Student: The target is the bacterial flagellar basal-body rod protein FlgF: MDSIYSLMSALKGQQRQMDAVANNLANTETPGYKKDSVLFREMFSEYAEQDRESDQESFAHEEFMSPLGRGHTSYVMPDHVSPRMTTGRITPTNSPFDLALQTDGFFTVESDRGLAYSRNGRFLRDAAGYLVTGNGERVMGYNGPIQAKGKHFSVGTDGTVLVDNQKVDVLKIVRFEQPDRLTKMGNNLFVPSSDAQAPILQKEPLIQQGVFEGSNVDPVQELTEMINLNRHYDAAQRALRGNDELTEQAITIARI

The starting nanobody, with both chains numbered sequentially rather than by an antibody scheme, is: QVQLQESGGGLVQAGGSLRLSCTTSGFTSRNYVLSWFRQAPGEEREFVGEIFWLRDVTRYADSVKGRFTISRDNAKNTFYLQMNSLKTEDTAVYYCARDSDFTDSTAAKYYDPWGQGTQVTVSS

Tutor: Every structure and binding effect here is inferred by computation, and none is measured.

Student: The first trial is Y110H in the binder's CDR3, where the tyrosine only grazes target A198. How does it fare?

Tutor: It ranks far lower than the starting design and has no reliable placement on FlgF. So light a contact hardly explains that, though the tyrosine may help shape CDR3.

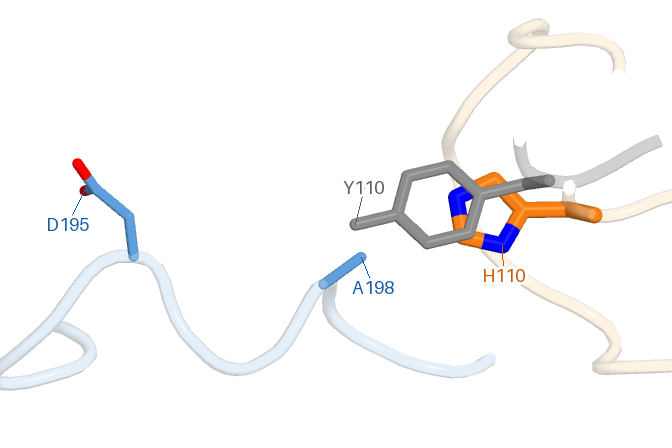
Y110H near target D195 and A198, with the old side chain gray, the new one orange and target residues blue. The close-ups each come from a single predicted structure, whose polar contacts are dashed; some don't hold up in repeat predictions, and the text doesn't count them.

Student: What about R55V/F102G? In CDR2, R55 forms a salt bridge with target D158, lies against V170 and hydrogen-bonds with K167 and K203. In CDR3, F102 rests on target L201 and K203 and pairs backbones with L201.

Tutor: The calculation disfavors the pair, leaving its contacts uncertain. Losing the charge could matter, as could trading an aromatic ring for flexible glycine, but their effects can't be separated.

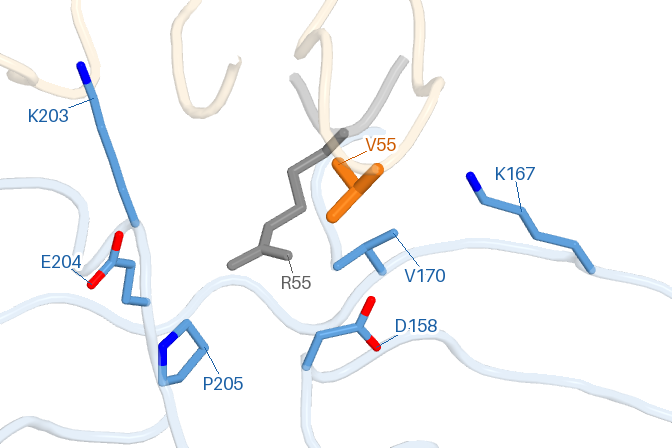
R55V with target D158, K167, V170 and K203.

Student: Binder V57, in CDR2, nestles against target Y142 and V170. What does V57F do?

Tutor: It ranks far below the incumbent, with no dependable docking. Phenylalanine keeps the hydrophobic character, so its ring is probably too bulky or the wrong shape for this spot.

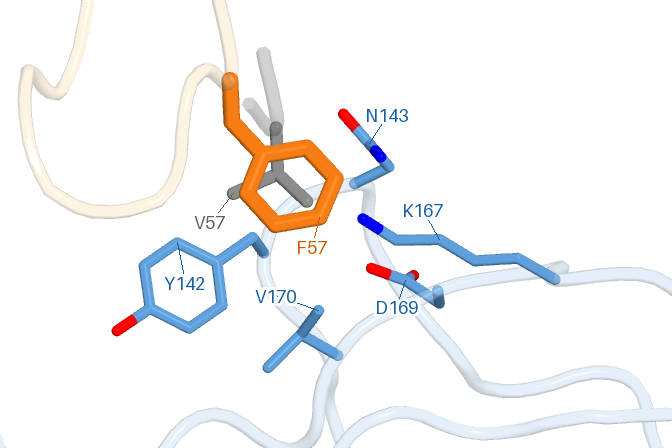
V57F with target Y142, N143 and V170.

Student: And N31G, where the CDR1 asparagine leans on target K203?

Tutor: That is disfavored, and no clear binding arrangement emerges. Glycine removes the side chain and frees the backbone, either of which might be costly.

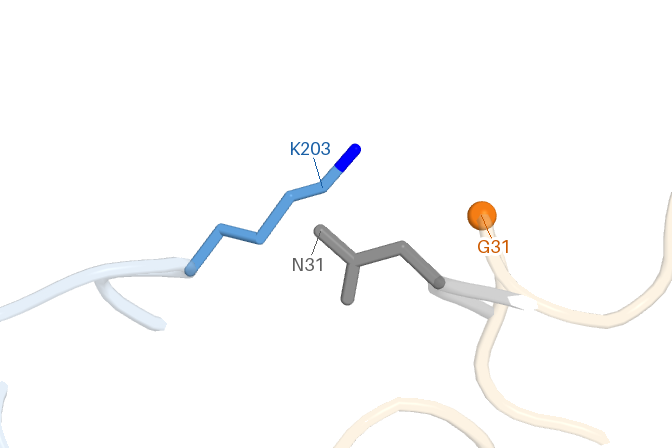
N31G beside target K203.

Student: In CDR3, D104 forms a salt bridge with target K172, touches P199 and L201, and pairs backbones with P199. How about D104Q?

Tutor: The calculation strongly disfavors it and cannot place it with confidence. Glutamine is neutral and longer, so it likely sacrifices both the attraction to the lysine and a compact fit.

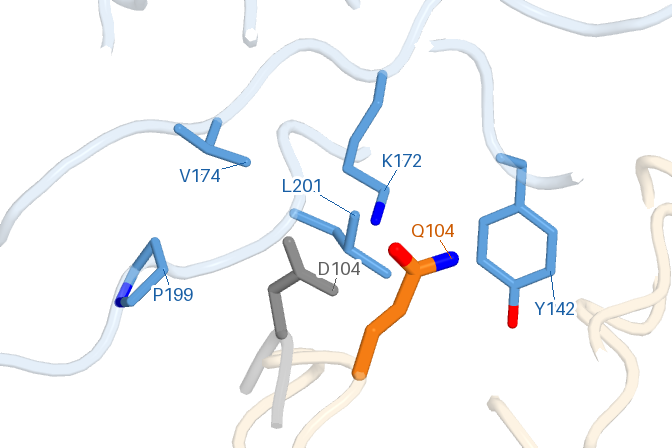
D104Q, overlaid on the incumbent's pose, with target K172, P199 and L201.

Student: Next is R59Y/Y110I. R59 in CDR2 sits near the similarly charged target K172, while binder Y110 brushes target A198.

Tutor: This ranks far lower, without trustworthy contacts. Any relief of charge repulsion is apparently outweighed, although either mutation could be responsible.

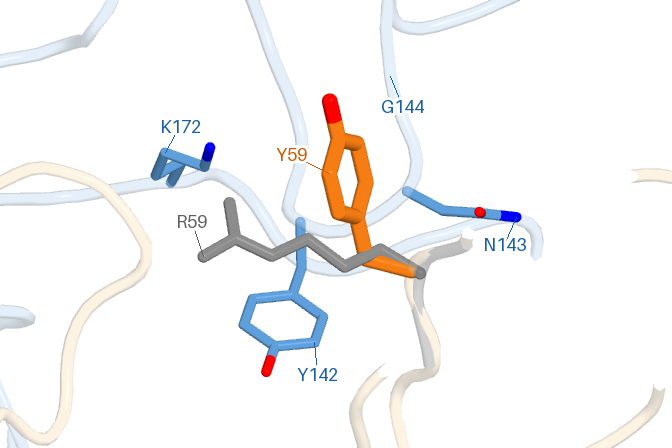
R59Y, overlaid on the incumbent's pose, with target Y142, N143 and K172.

Student: R55K changes the binder arginine that pairs with target D158 and reaches the backbone of K203. What happens?

Tutor: It is heavily disfavored, and its position on FlgF is unresolved. Lysine is still positive, so charge alone seems insufficient. Arginine's longer reach and flat guanidinium group, which donates hydrogen bonds in several directions, probably matter.

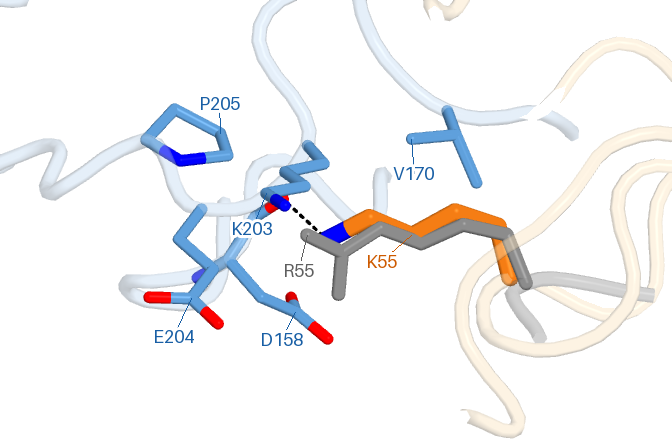
R55K with target D158, V170 and K203.

Student: T103 in CDR3 lightly touches target A198, P199 and I200. How does T103R do?

Tutor: It ranks higher and becomes the incumbent. The arginine forms a salt bridge with target E177, hydrogen-bonds to Q197 and the A198 backbone, and lies along Q197, A198 and I200. Binder Y110 now settles against target A198 and bonds to its backbone, while binder D104 loses its packing against target P199. The likely gain is that a long, positive side chain reaches partners that threonine cannot.

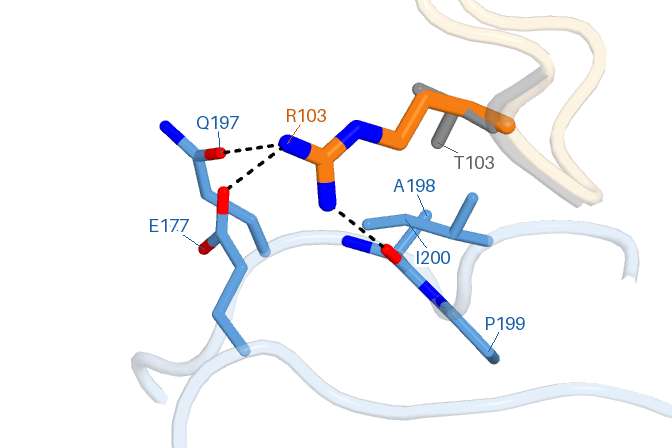
T103R with target E177, Q197, A198 and I200.

Student: With binder R103 now engaging target E177, Q197, A198 and I200, what does R103S do?

Tutor: It falls far down the ranking, with no convincing complex. Serine can hydrogen-bond, but it is uncharged and presumably too short to span that patch.

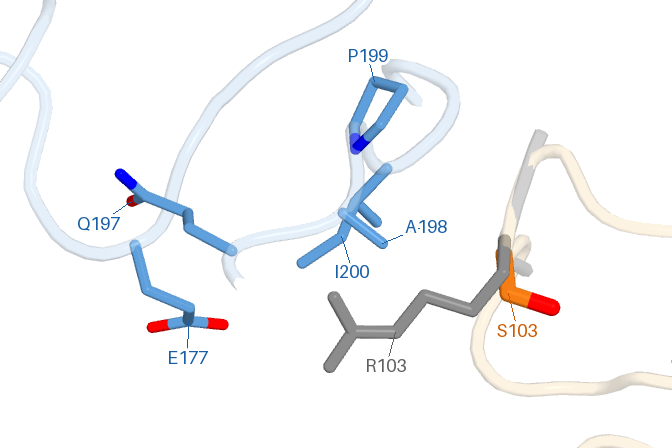
R103S with target E177, Q197, A198 and I200.

Student: What about D99N? That CDR3 aspartate has no consistent contact with FlgF.

Tutor: It is strongly disfavored and cannot be reliably positioned. Interface contacts don't explain this. Perhaps the aspartate supports the loop from within the nanobody.

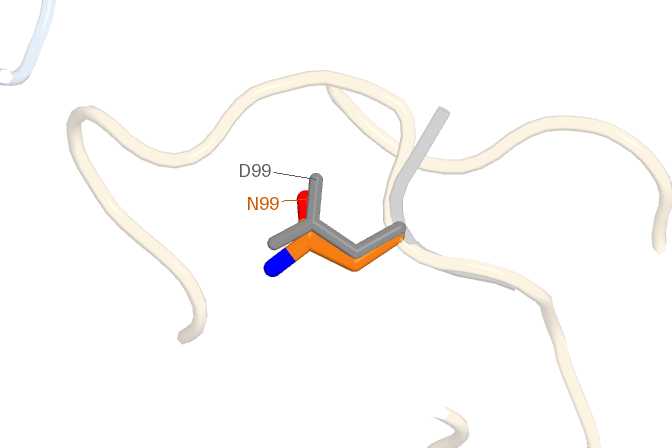
D99N, overlaid on the incumbent's pose, with no target residue near enough to draw.

Student: R103W/S105L changes two CDR3 residues, the arginine paired with target E177 and a serine that skims target A198. What is the result?

Tutor: The pair ranks far lower, and its contacts remain unknown. Tryptophan offers bulk but no salt bridge, which is a plausible cost, although leucine could also crowd the loop.

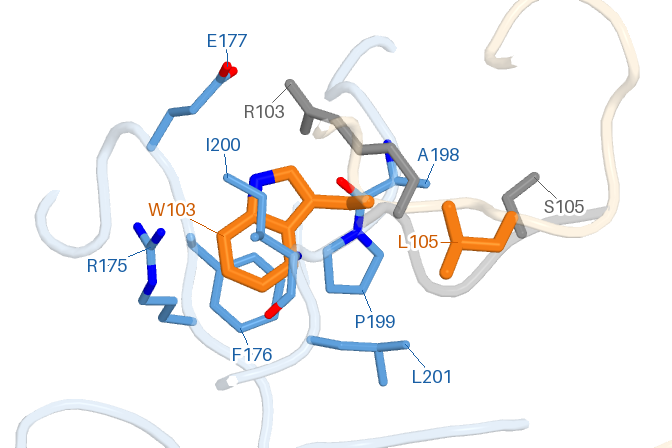
R103W/S105L, overlaid on the incumbent's pose, with target E177, A198, P199 and I200.

Student: And R55W/R103W? In the incumbent, R55 hydrogen-bonds with target D158 and K167, while binder R103 bridges to target E177.

Tutor: The calculation disfavors it by a wide margin and finds no firm placement. Rigid, neutral rings probably make poor substitutes for flexible, positive side chains near acidic residues, though this trial cannot tell the two mutations apart.

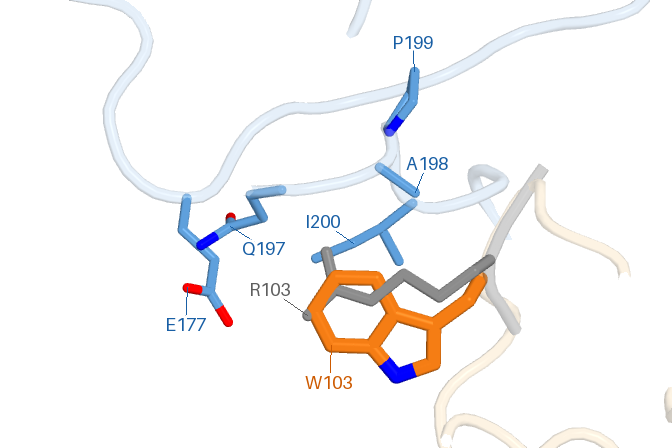
R103W with target E177, Q197 and I200.

Student: D104Y replaces the binder aspartate that forms a salt bridge with target K172, touches L201 and pairs backbones with P199. Where does it land?

Tutor: It ranks far lower, with no settled binding geometry. Like glutamine, tyrosine is neutral and larger than aspartate, which suggests that a small, negative side chain suits the space beside this lysine.

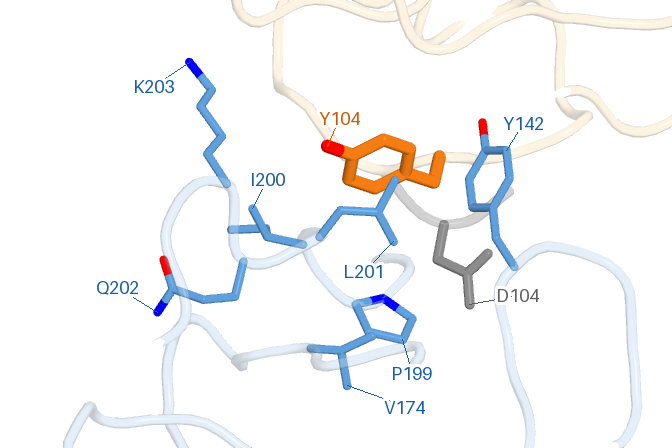
D104Y, overlaid on the incumbent's pose, with target Y142, V174, P199 and L201.

Student: In CDR2, T58 just meets target Y142 and N143, while binder Y110 rests on target A198 and bonds to its backbone. How does T58I/Y110L fare?

Tutor: It ranks far beneath the incumbent, with no credible docking. Leucine lacks tyrosine's phenol group, as do the histidine and isoleucine tried there earlier. That suggests the group matters, but T58I may contribute too.

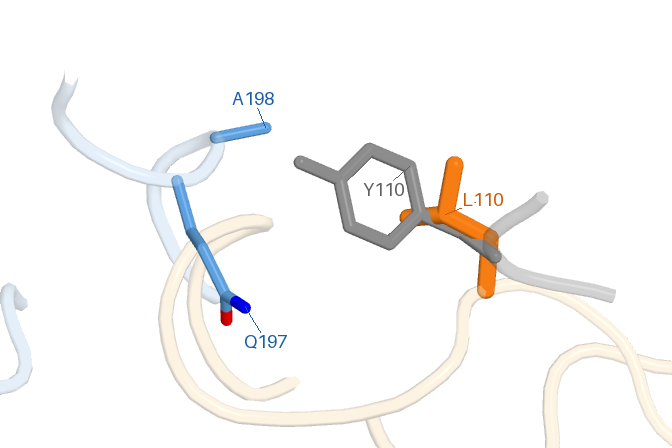
Y110L, overlaid on the incumbent's pose, with target Q197 and A198.

Student: W53R/V57I changes two CDR2 residues. W53 has no lasting contact with FlgF, and V57 sits against target Y142 and V170. What happens?

Tutor: The calculation favors the pair, and both mutations join T103R in the incumbent. Binder R53 still finds no regular partner, and I57 keeps the contacts with target Y142 and V170. Binder D56 gains a salt bridge and a backbone hydrogen bond to target K167, and binder D104 again touches target P199. Binder N31 loses its contact with target K203, and binder E50 and R55 lose their hydrogen bonds to target Y142 and K167, respectively. Isoleucine's one extra carbon may fill the hydrophobic patch without phenylalanine's bulk, or W53R may shift the loop, so neither can take the credit alone.

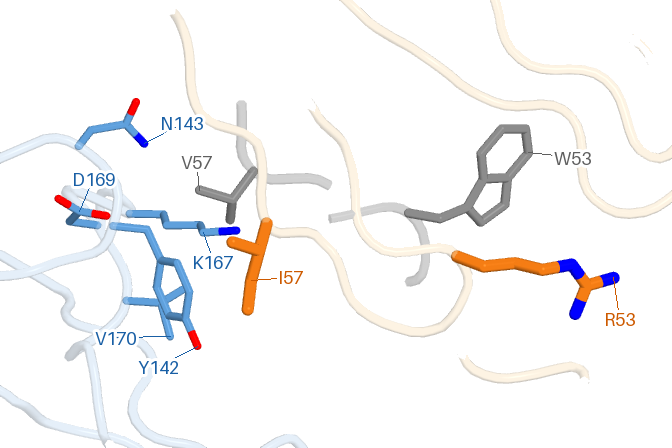
W53R/V57I with target Y142, K167 and V170.

Student: What about R59E/S105N? Binder R59 lies near the positive target K172, and binder S105 only brushes target A198.

Tutor: It is strongly disfavored, and its placement is uncertain. Glutamate might be expected to attract the lysine, so simple charge pairing doesn't explain this. The arginine may have another role, or asparagine may disturb CDR3.

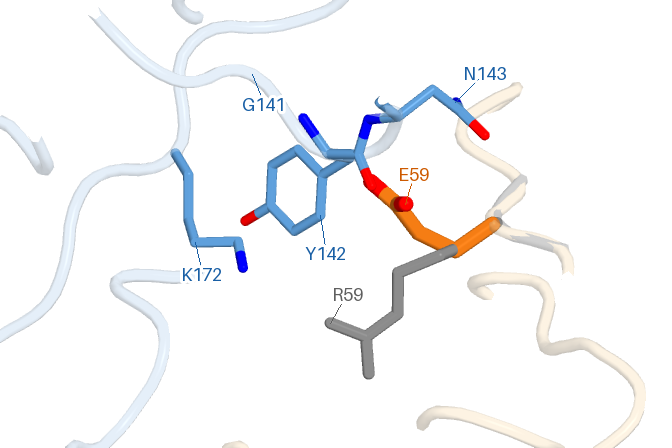
R59E, overlaid on the incumbent's pose, with target Y142, N143 and K172.

Student: Which design is best overall?

Tutor: The one carrying W53R/V57I/T103R ranks far higher than the start, with moderate confidence in its predicted interface. Its sequence is: QVQLQESGGGLVQAGGSLRLSCTTSGFTSRNYVLSWFRQAPGEEREFVGEIFRLRDITRYADSVKGRFTISRDNAKNTFYLQMNSLKTEDTAVYYCARDSDFRDSTAAKYYDPWGQGTQVTVSS

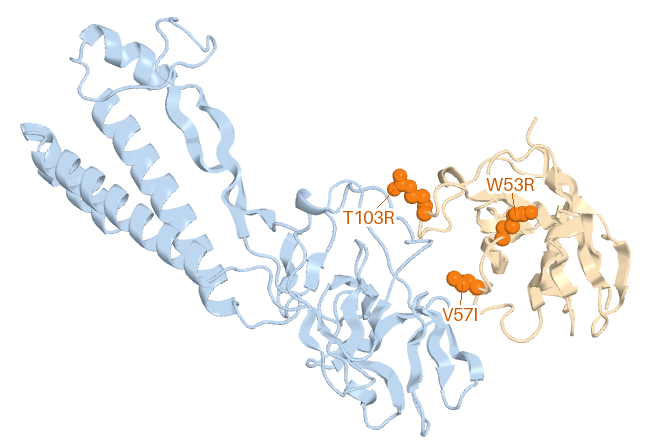
The whole final complex, with FlgF pale blue, the nanobody pale orange and the side chains from W53R/V57I/T103R as orange spheres.

Student: So what does FlgF want from a binder?

Tutor: The predictions favor an interface carried by CDR2 and CDR3, with salt bridges around modest hydrophobic contacts. In CDR3, that means arginine at 103 reaching target E177 and a compact aspartate at 104 facing target K172. Binder F102 and D104 pair backbones with target L201 and P199, and tyrosine at 110 meets target A198. In CDR2, it means arginine at 55 for target D158, aspartate at 56 for target K167, and a branched aliphatic side chain at 57 against target Y142 and V170, with binder F52 also resting on that tyrosine.

They disfavor a large ring at 57, lysine at 55, a short serine at 103 and larger neutral residues at 104. They also argue for keeping binder N31 and D99, since even a residue with little or no target contact can be costly to replace.